# Designing a minibinder against a Bacteroidota methyltransferase

The target was methyltransferase type 11 from Bacteroidota.

Target sequence: MSTTPERFIWALELMNIKPNEHVLEIGCGTGILSELIAEQIESGSFLAIDKSAQMIAKAKKRNQKYIDSYLSEFIVADFSKYILPSAHFDCIVAFNVNFFWKEPGKELEMIRQGLKDFGKLYIFYQAPYEITISAADPIRKNLINNAFDIIDIKLKTLLPTSAICIIARPIKHH

Starting binder: MLTLEEVKERMSEEDFRFVLIFFLMMYVGDDDMSDEDAFEKYNSMSTDELFELLEESLDDFDYDFDDVPYLR

Folding the sequences together gives this model.
């Protein structure tokens, strides 16, 4: 029997992370998805951020071997105040991180600058009620208004409720 | 911004239990089990037990309960 939450198995499938990729997770919680991501990486890197020091402490304990090998780094930070290296990440992922459906302009600009030209943003969302793909509409509008193209929107039936994933790429003007 | 008590007042007990279970699974949860097992674990608890457990954990996550009024 799998002990991994099905939502994170699905997320890993969609991201299809390559061994040389640089990945950021925003809102990593206790680091379950983080561990699954780090298992895929060989020459790349993994950075995880959560504002909760308690969550990061749990995530570090879970991910100790990847920290010891310098593959993974876990940071206590408020993402709205964090500064990303420019054009560094192949993949940025956030699972149930609330700013995307509010006023995420500052965060989205930082994400856009941190992604490589062909990098992708994966936003996963669930609600405490059943949702359809139309639940992505507020996030989709925020992405478009902040210089992202929508690549795809996917729905998965899960417990306790279905999840959507919005896959986006930065619009870069050169 | 709604408090958890205000959310409780706006819905049936059945709906409120589901809200509590959702947040416990997604934001607080015992992460070493499947979502099916986690759901069964929380669904075996009383509403009062779920409420107290979530309240103890609210400082660990940032969620706006204002979206909860969509539940009916």
């Amino acid at each position: 029997m799998s002990t991994t939450p099905e939502r994170f198995i699905w997320a890993l499938e969609l991201m299809n992370i390559k061994p040389n990729e640089h990945v950021l997770e925003i809102g990593c919680g206790t680091g379950i998805l983080s561990e699954l991501i780090a298992e895929q990486i060989e020459s790349g890197s993994f950075l995880a951020i959560d504002k909760s020091a308690q969550m990061i402490a749990k995530a570090k304990k879970r991910n100790q071997k990847y920290i010891d090998s310098y593959l993974s780094e876990f940071i206590v930070a408020d993402f709205s105040k964090y500064i990303l290296p420019s054009a560094h990440f192949d993949c940025i992922v956030a699972f149930n991180v609330n700013f995307f459906w509010k006023e995420p302009g500052k965060e989205l600009e930082m994400i856009r600058q941190g992604l490589k030209d062909f990098g992708k943003l994966y936003i996963f969302y669930q609600a405490p009620y059943e949702i359809t793909i139309s639940a992505a509409d507020p996030i989709r509008k925020n992405l478009i208004n902040n210089a992202f193209d929508i690549i795809d929107i996917k729905l998965k039936t899960l417990l306790p409720t279905s999840a959507i994933c919005i896959i986006a790429r930065p619009i870069k003007h050169h | 911004m709604l408090t958890l008590e205000e959310v409780k007042e706006r819905m049936s007990e059945e709906d409120f239990r589901f809200v509590l279970i959702f947040f416990l699974m997604m934001y607080v949860g015992d992460d070493d089990m499947s979502d099916e097992d986690a759901f069964e674990k929380y669904n075996s608890m009383s509403t009062d037990e779920l409420f107290e457990l979530l309240e103890e954990s609210l400082d660990d996550f940032d969620y706006d309960f204002d979206d909860v009024p969509y539940l009916r």

All structures and outcomes were computed rather than measured, with each change judged from the predicted interface.

## Helices 2 and 3 and their connecting loop

The first design changed binder phenylalanine 22 to valine and aspartate 32 to glutamate. Phe22, on helix 2, lay against target Gln126, Ala127, Pro128 and Pro160, while the loop residue Asp32 paired with target Arg62. Of the two, start and variant, the start was the better predicted binder and was kept. Val22 reached only the prolines and Glu32 lost the salt bridge, so either could have been responsible.

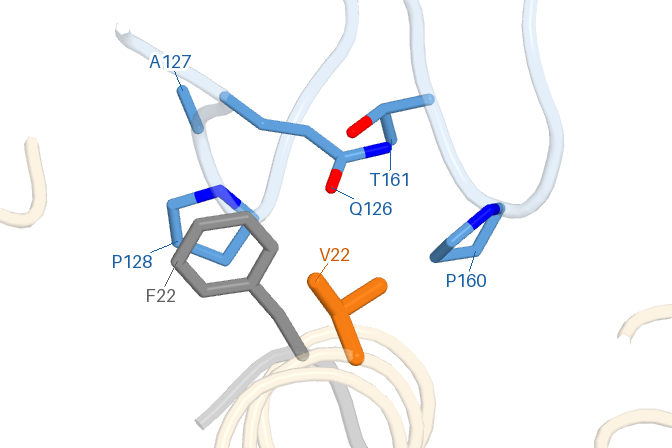
Phenylalanine 22 to valine, old side chain gray and new orange, with target Gln126, Pro128 and Pro160 in blue. In every panel, a dashed line is a polar contact in that particular model; the text follows the consensus of the predictions, so the two can differ.

Next, binder aspartate 35 went to tyrosine, aspartate 67 to leucine and valine 68 to tryptophan. Asp35, on helix 3, bonded to the target's Glu6 backbone and paired with its Arg7. In the tail, Asp67 hydrogen-bonded to target Trp101 and Val68 grazed target Pro128. The prediction classed this mutant as affinity-reducing, and it was dropped. The binder shifted, Tyr35 lay on target Leu159 and Pro160, and neither tail replacement held contact. The lost polar bonds probably mattered.

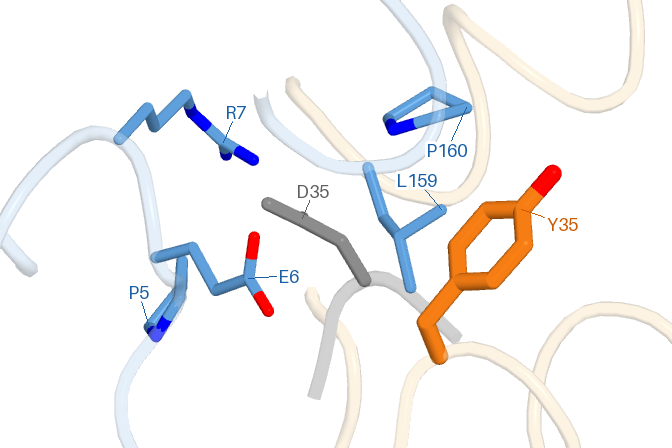
Aspartate 35 to tyrosine, with target Glu6, Arg7, Leu159 and Pro160.

Another design combined binder phenylalanine 22 to valine with serine 34 to aspartate and leucine 71 to methionine. Phe22 covered the target prolines, whereas the loop residues Ser34 and Leu71 only brushed the target's N-terminus and Tyr129, respectively. The set appeared highly detrimental to predicted binding and was discarded. No reliable pose emerged, so contacts could not explain why.

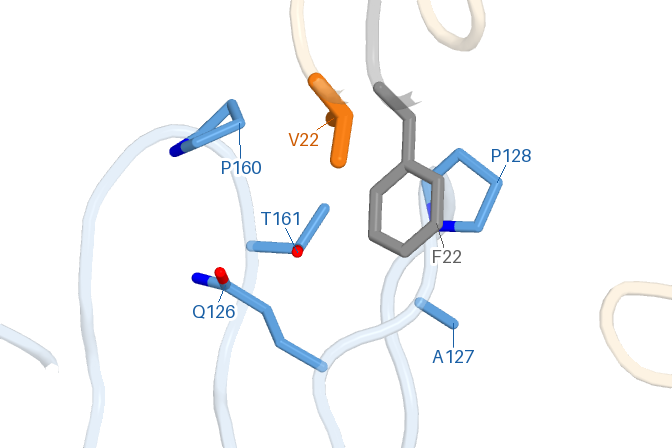
Phenylalanine 22 to valine, near target Ala127, Pro128 and Pro160.

Binder phenylalanine 22 then went to tyrosine, and glutamate 36, which rested on target Leu159 from helix 3, to lysine. According to the prediction, the pair made the binder better at holding the target, and both were carried forward. Tyr22 kept the ring's contacts and added hydrogen bonds to target Asn96 and the Gln126 backbone. Lys36 made only glancing contact, and binder Phe18 lost its packing. The hydroxyl finding polar partners was the likeliest explanation, though it was not tested alone.

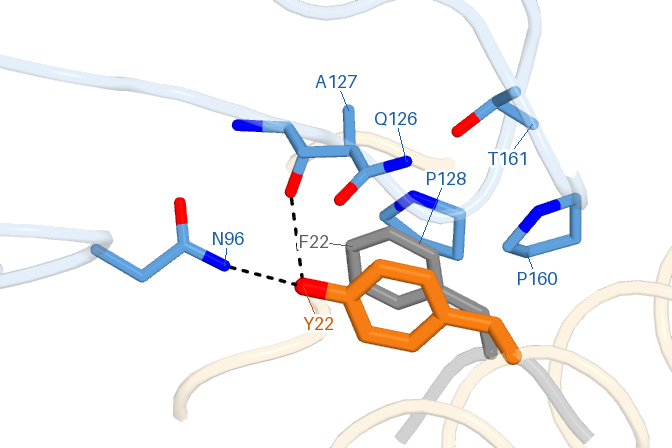
Phenylalanine 22 to tyrosine, with target Asn96, Gln126, Pro128 and Pro160.

On that background, binder aspartate 35 went to valine, tyrosine 70 to alanine and leucine 71 to isoleucine. Asp35 bonded to the target's Glu6 backbone, Tyr70 lay against target Tyr125 and Tyr129, and Leu71 skimmed target Pro128 and Tyr129. Between this variant and the best design so far, the prediction strongly preferred the latter. The variant could not be placed with confidence; losing a polar anchor and an aromatic ring together may have been too much.

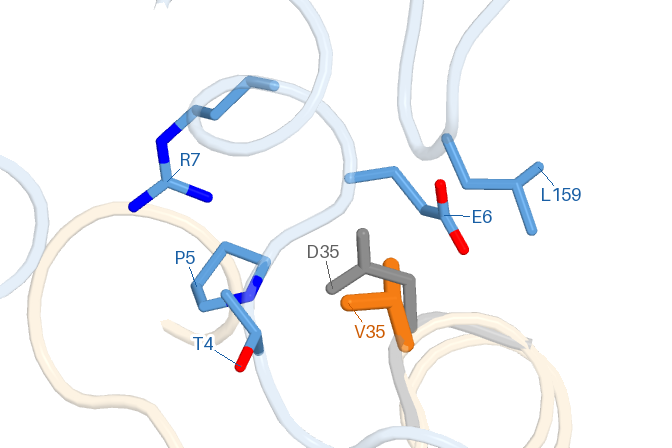
Aspartate 35 to valine, laid onto the earlier design's pose, with target Pro5, Glu6 and Arg7.

The following design changed binder aspartate 31 to tryptophan, serine 34 to glutamine and leucine 71 to glutamine. In the connecting loop, Asp31 paired with target Arg62 and Ser34 touched target Met1; Leu71 was peripheral. The mutant was computed to be affinity-reducing and was set aside. Trp31 kept backbone bonding to target Thr3 and met Ile32 there, but the salt bridge and Met1 contact disappeared. Added bulk apparently did not repay those losses.

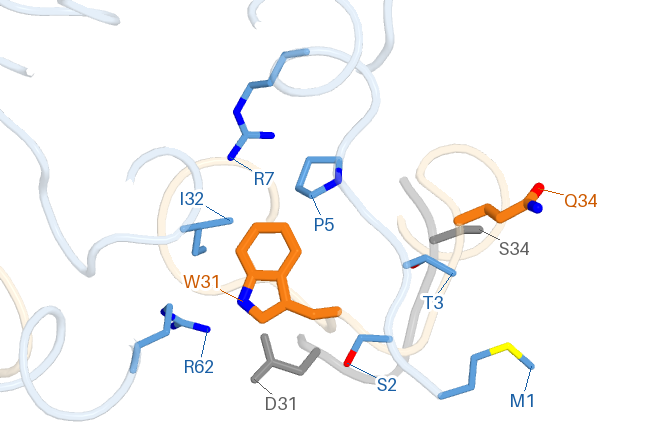
Aspartate 31 to tryptophan and serine 34 to glutamine, with target Met1, Thr3, Ile32 and Arg62.

Then came binder methionine 26 to isoleucine and aspartate 60 to glutamate. Met26, on helix 2, contacted target Arg7 and Gln126, while Asp60, on helix 4, grazed target Gln54, Met55 and Lys58. The pair appeared beneficial to predicted binding, and both were kept. Ile26 retained a backbone bond to target Arg7 and traded Gln126 for Pro160, binder Phe18 regained its packing, and Glu60 stayed marginal. The branched side chain may have seated helix 2 better against the prolines.

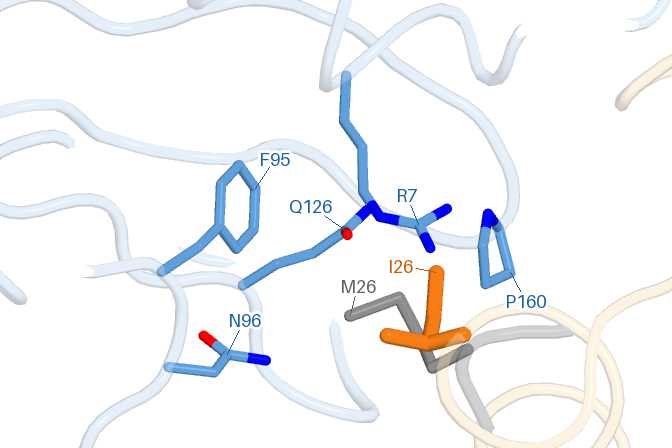
Methionine 26 to isoleucine, with target Arg7, Gln126 and Pro160.

## The C-terminal tail and the helical face

The next design changed binder valine 19 to leucine, aspartate 32 to tryptophan and aspartate 62 to asparagine. Val19, on helix 2, touched target Pro128, Asp32 brushed target Thr3, and Asp62, in the tail, met target Ser52. The prediction left the binder no better or worse at holding the target, so none was adopted. Leu19 still touched the proline, while Trp32 and Asn62 hardly engaged, suggesting that little of importance had changed.

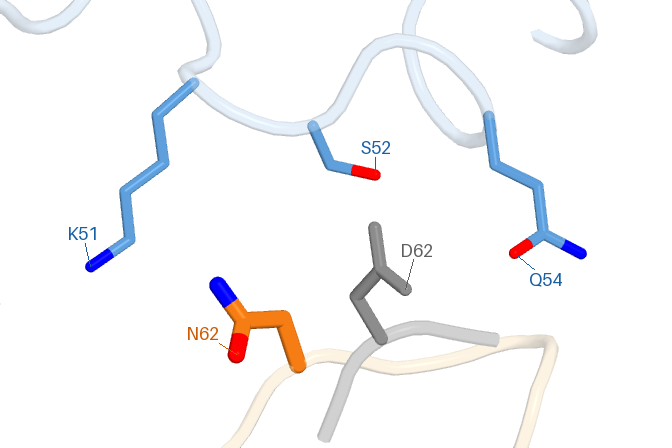
Aspartate 62 to asparagine, with target Lys51, Ser52 and Gln54.

In the binder's tail, phenylalanine 61 went to tyrosine and arginine 72 to asparagine. Phe61 rested on target Met55, and Arg72 had no stable partner. Neither the variant nor the best design so far was the better predicted binder, so the latter stayed. Tyr61 additionally reached target Thr30 and Lys58, and Asn72 remained free. The broader contact brought no evident gain.

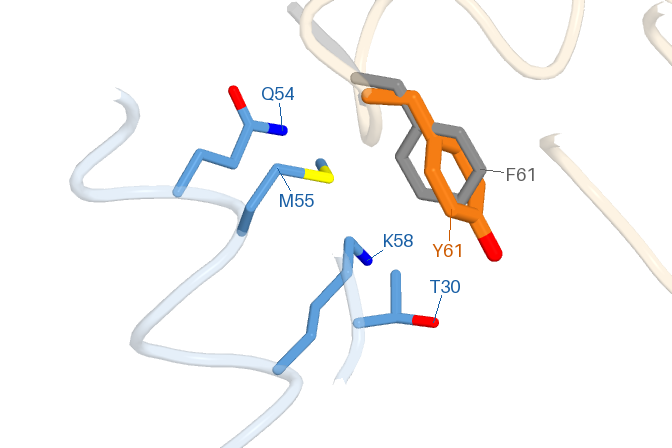
Phenylalanine 61 to tyrosine, with target Thr30, Met55 and Lys58.

Binder phenylalanine 61 to tyrosine returned with valine 19 to phenylalanine and alanine 38 to leucine. Phe61 touched target Met55 and Val19 target Pro128, while Ala38, on helix 3, made no lasting contact. The prediction classed this mutant as affinity-enhancing, and all three were carried forward. Tyr61 spread as before, Phe19 lay on the proline, and Leu38 stayed off the target. Binder Asp62 and Tyr63 gained contacts with target Gln54 and Met55, respectively. Since Tyr61 had not helped earlier, the gain plausibly involved ring packing at 19, internal support from 38, or the combination.

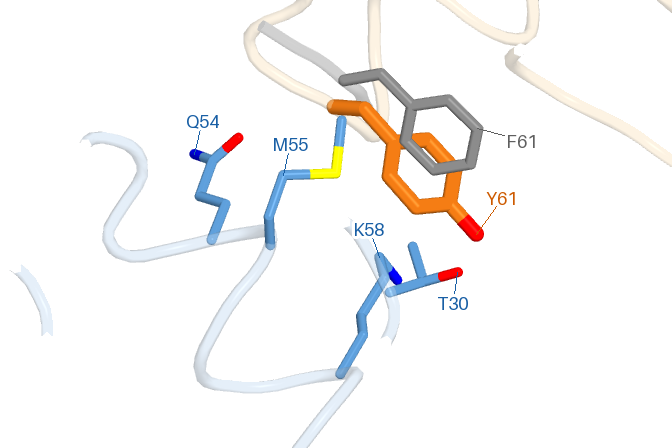
Phenylalanine 61 to tyrosine, beside target Thr30, Gln54, Met55 and Lys58.

Binder phenylalanine 18 then went to leucine and arginine 72 to phenylalanine. Phe18, on helix 2, spanned target Pro128, Pro160 and Thr161, and Arg72 was still unengaged. The pair appeared inconsequential for predicted binding and was not kept. Leu18 lost target Pro160, Phe72 found no partner, and the tail traded some salt bridges for other contacts. A smaller hydrophobic side chain seemed adequate at 18.

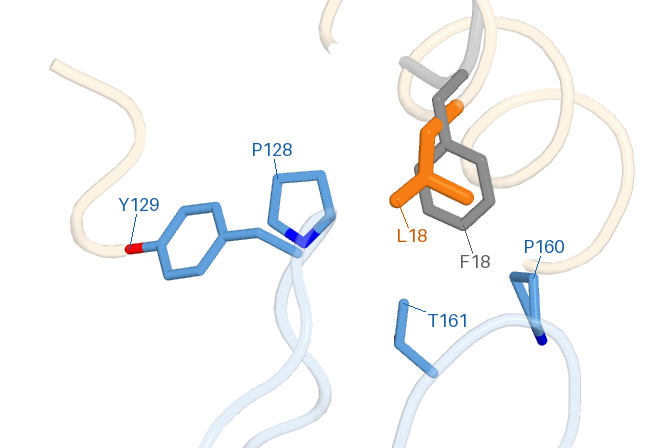
Phenylalanine 18 to leucine, with target Pro128, Pro160 and Thr161.

## The start of helix 3, the proline patch and the tail

Another design changed binder serine 34 to tyrosine and aspartate 35 to proline. Ser34 touched target Met1, and Asp35 held target Pro5 and Glu6. According to the prediction, these made the binder far worse at holding the target, and they were dropped. Tyr34 spread along the target's N-terminus, but Pro35 scarcely made contact, the pose moved, and binder Phe18 left the prolines. Proline could not reproduce aspartate's hydrogen bond to the target backbone, which may have unseated the binder.

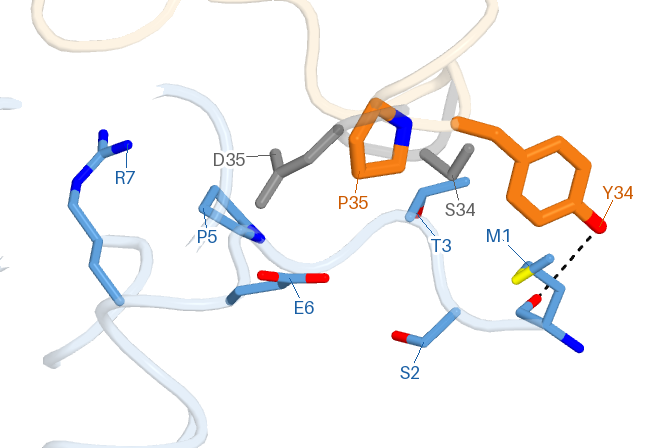
Serine 34 to tyrosine and aspartate 35 to proline, with target Met1, Thr3, Pro5 and Glu6.

Next came binder tyrosine 22 to phenylalanine, aspartate 35 to glutamate and tyrosine 61 to tryptophan. Tyr22 bonded to target Asn96 and Gln126, Asp35 to target Glu6, and Tyr61 spanned target Thr30, Met55 and Lys58. Of the two, the best design so far remained by far the better predicted binder. Phe22 lost the hydroxyl's bonds, Trp61 kept only target Met55, and neighboring tail contacts vanished. Glu35 kept the backbone bond and paired with target Arg7, so the lost tyrosines seemed the likelier cause.

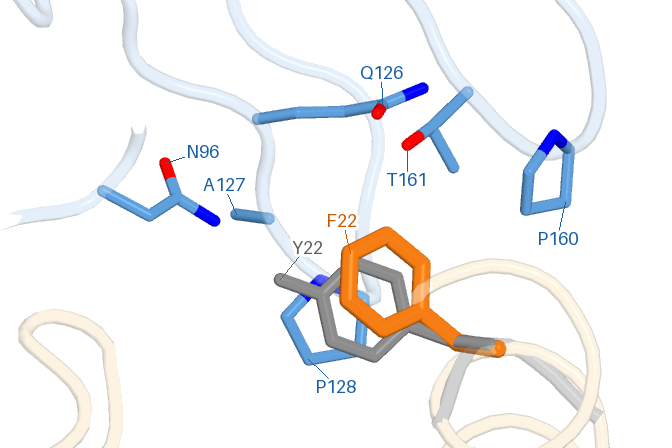
Tyrosine 22 to phenylalanine, with target Asn96, Gln126 and Pro128.

Binder phenylalanine 18 to leucine was then joined by glutamate 56 to aspartate and tyrosine 63 to leucine. Phe18 covered the target prolines, Glu56 on helix 4 had no steady partner, and Tyr63 touched target Met55. The mutant was computed to be affinity-neutral and was not adopted. Leu18 again kept target Pro128 and Thr161, while Asp56 and Leu63 were unengaged. Contacts rearranged nearby, perhaps compensating for the missing ring at 63.

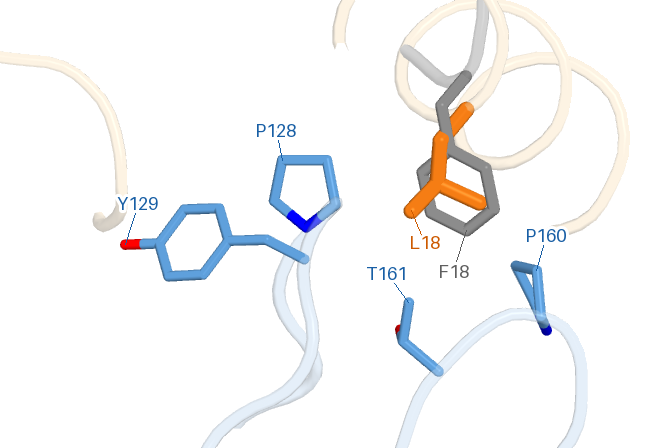
Phenylalanine 18 to leucine, beside target Pro128, Tyr129, Pro160 and Thr161.

A further design changed binder phenylalanine 18 to valine, aspartate 35 to asparagine and proline 69 to glutamate. Phe18 and Asp35 sat as before, and the tail's Pro69 nestled among target Asn96, Trp101, Tyr125 and Ala127. The set appeared severely detrimental to predicted binding and was rejected. In a shifted pose, Val18 lost contact, Asn35 bonded to the target's Leu159 backbone, Glu69 moved to target Tyr129, and binder Tyr22 lost its hydrogen bonds. A charge probably suited proline's aromatic niche poorly, though any of the mutations could have contributed.

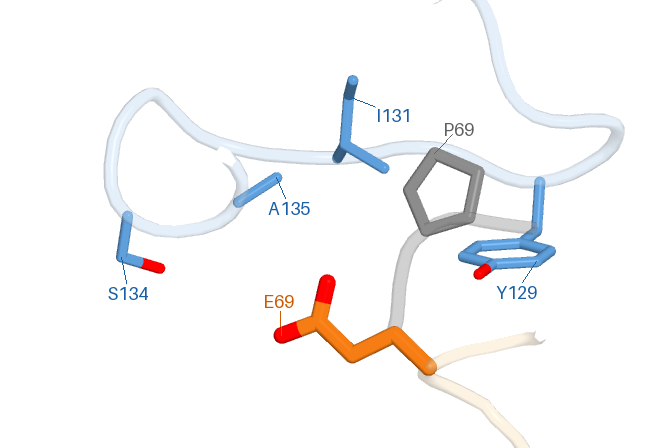
Proline 69 to glutamate, with the old binder laid onto the new pose, near target Tyr129 and Ile131.

## The whole interface

The best design overall carried binder phenylalanine 22 to tyrosine, glutamate 36 to lysine, methionine 26 to isoleucine, aspartate 60 to glutamate, valine 19 to phenylalanine, alanine 38 to leucine and phenylalanine 61 to tyrosine. It was predicted to bind far better than the start, with a confidently modelled interface.

Final binder: MLTLEEVKERMSEEDFRFFLIYFLMIYVGDDDMSDKDLFEKYNSMSTDELFELLEESLDEYDYDFDDVPYLR

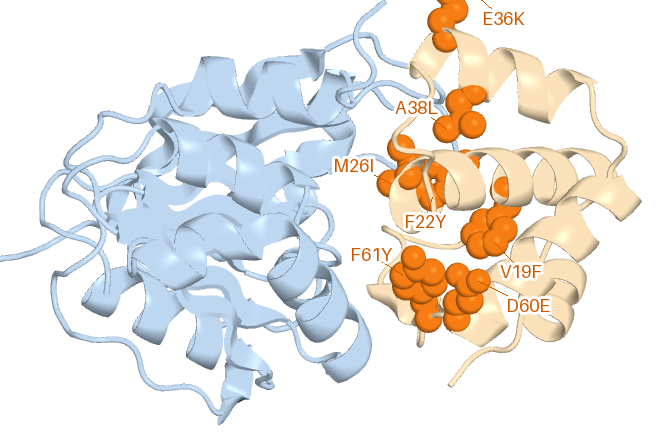
The final complex, with the target pale blue, the binder pale orange and side chains that differ from the start as orange spheres.

The predictions favored a hydrophobic helix 2 face over target Pro128 and Pro160, built from binder Phe18, Phe19, Tyr22, Met25 and Ile26. Leucine was tolerated at 18, while 22 seemed best served by a ring whose hydroxyl reached target Asn96 and Gln126. They also favored keeping binder Asp31 near target Arg62 and binder Asp35 against the target's Glu6 backbone. In the preferred tail, Tyr61 lay on target Met55, Pro69 sat by target Trp101 and Tyr125, and aspartates faced target Lys51 and Lys102.

The changes to avoid were shrinking binder position 22 and replacing Asp35, and more tentatively replacing Pro69 or Tyr70. Every design that did so was predicted to bind worse, although each carried other mutations too.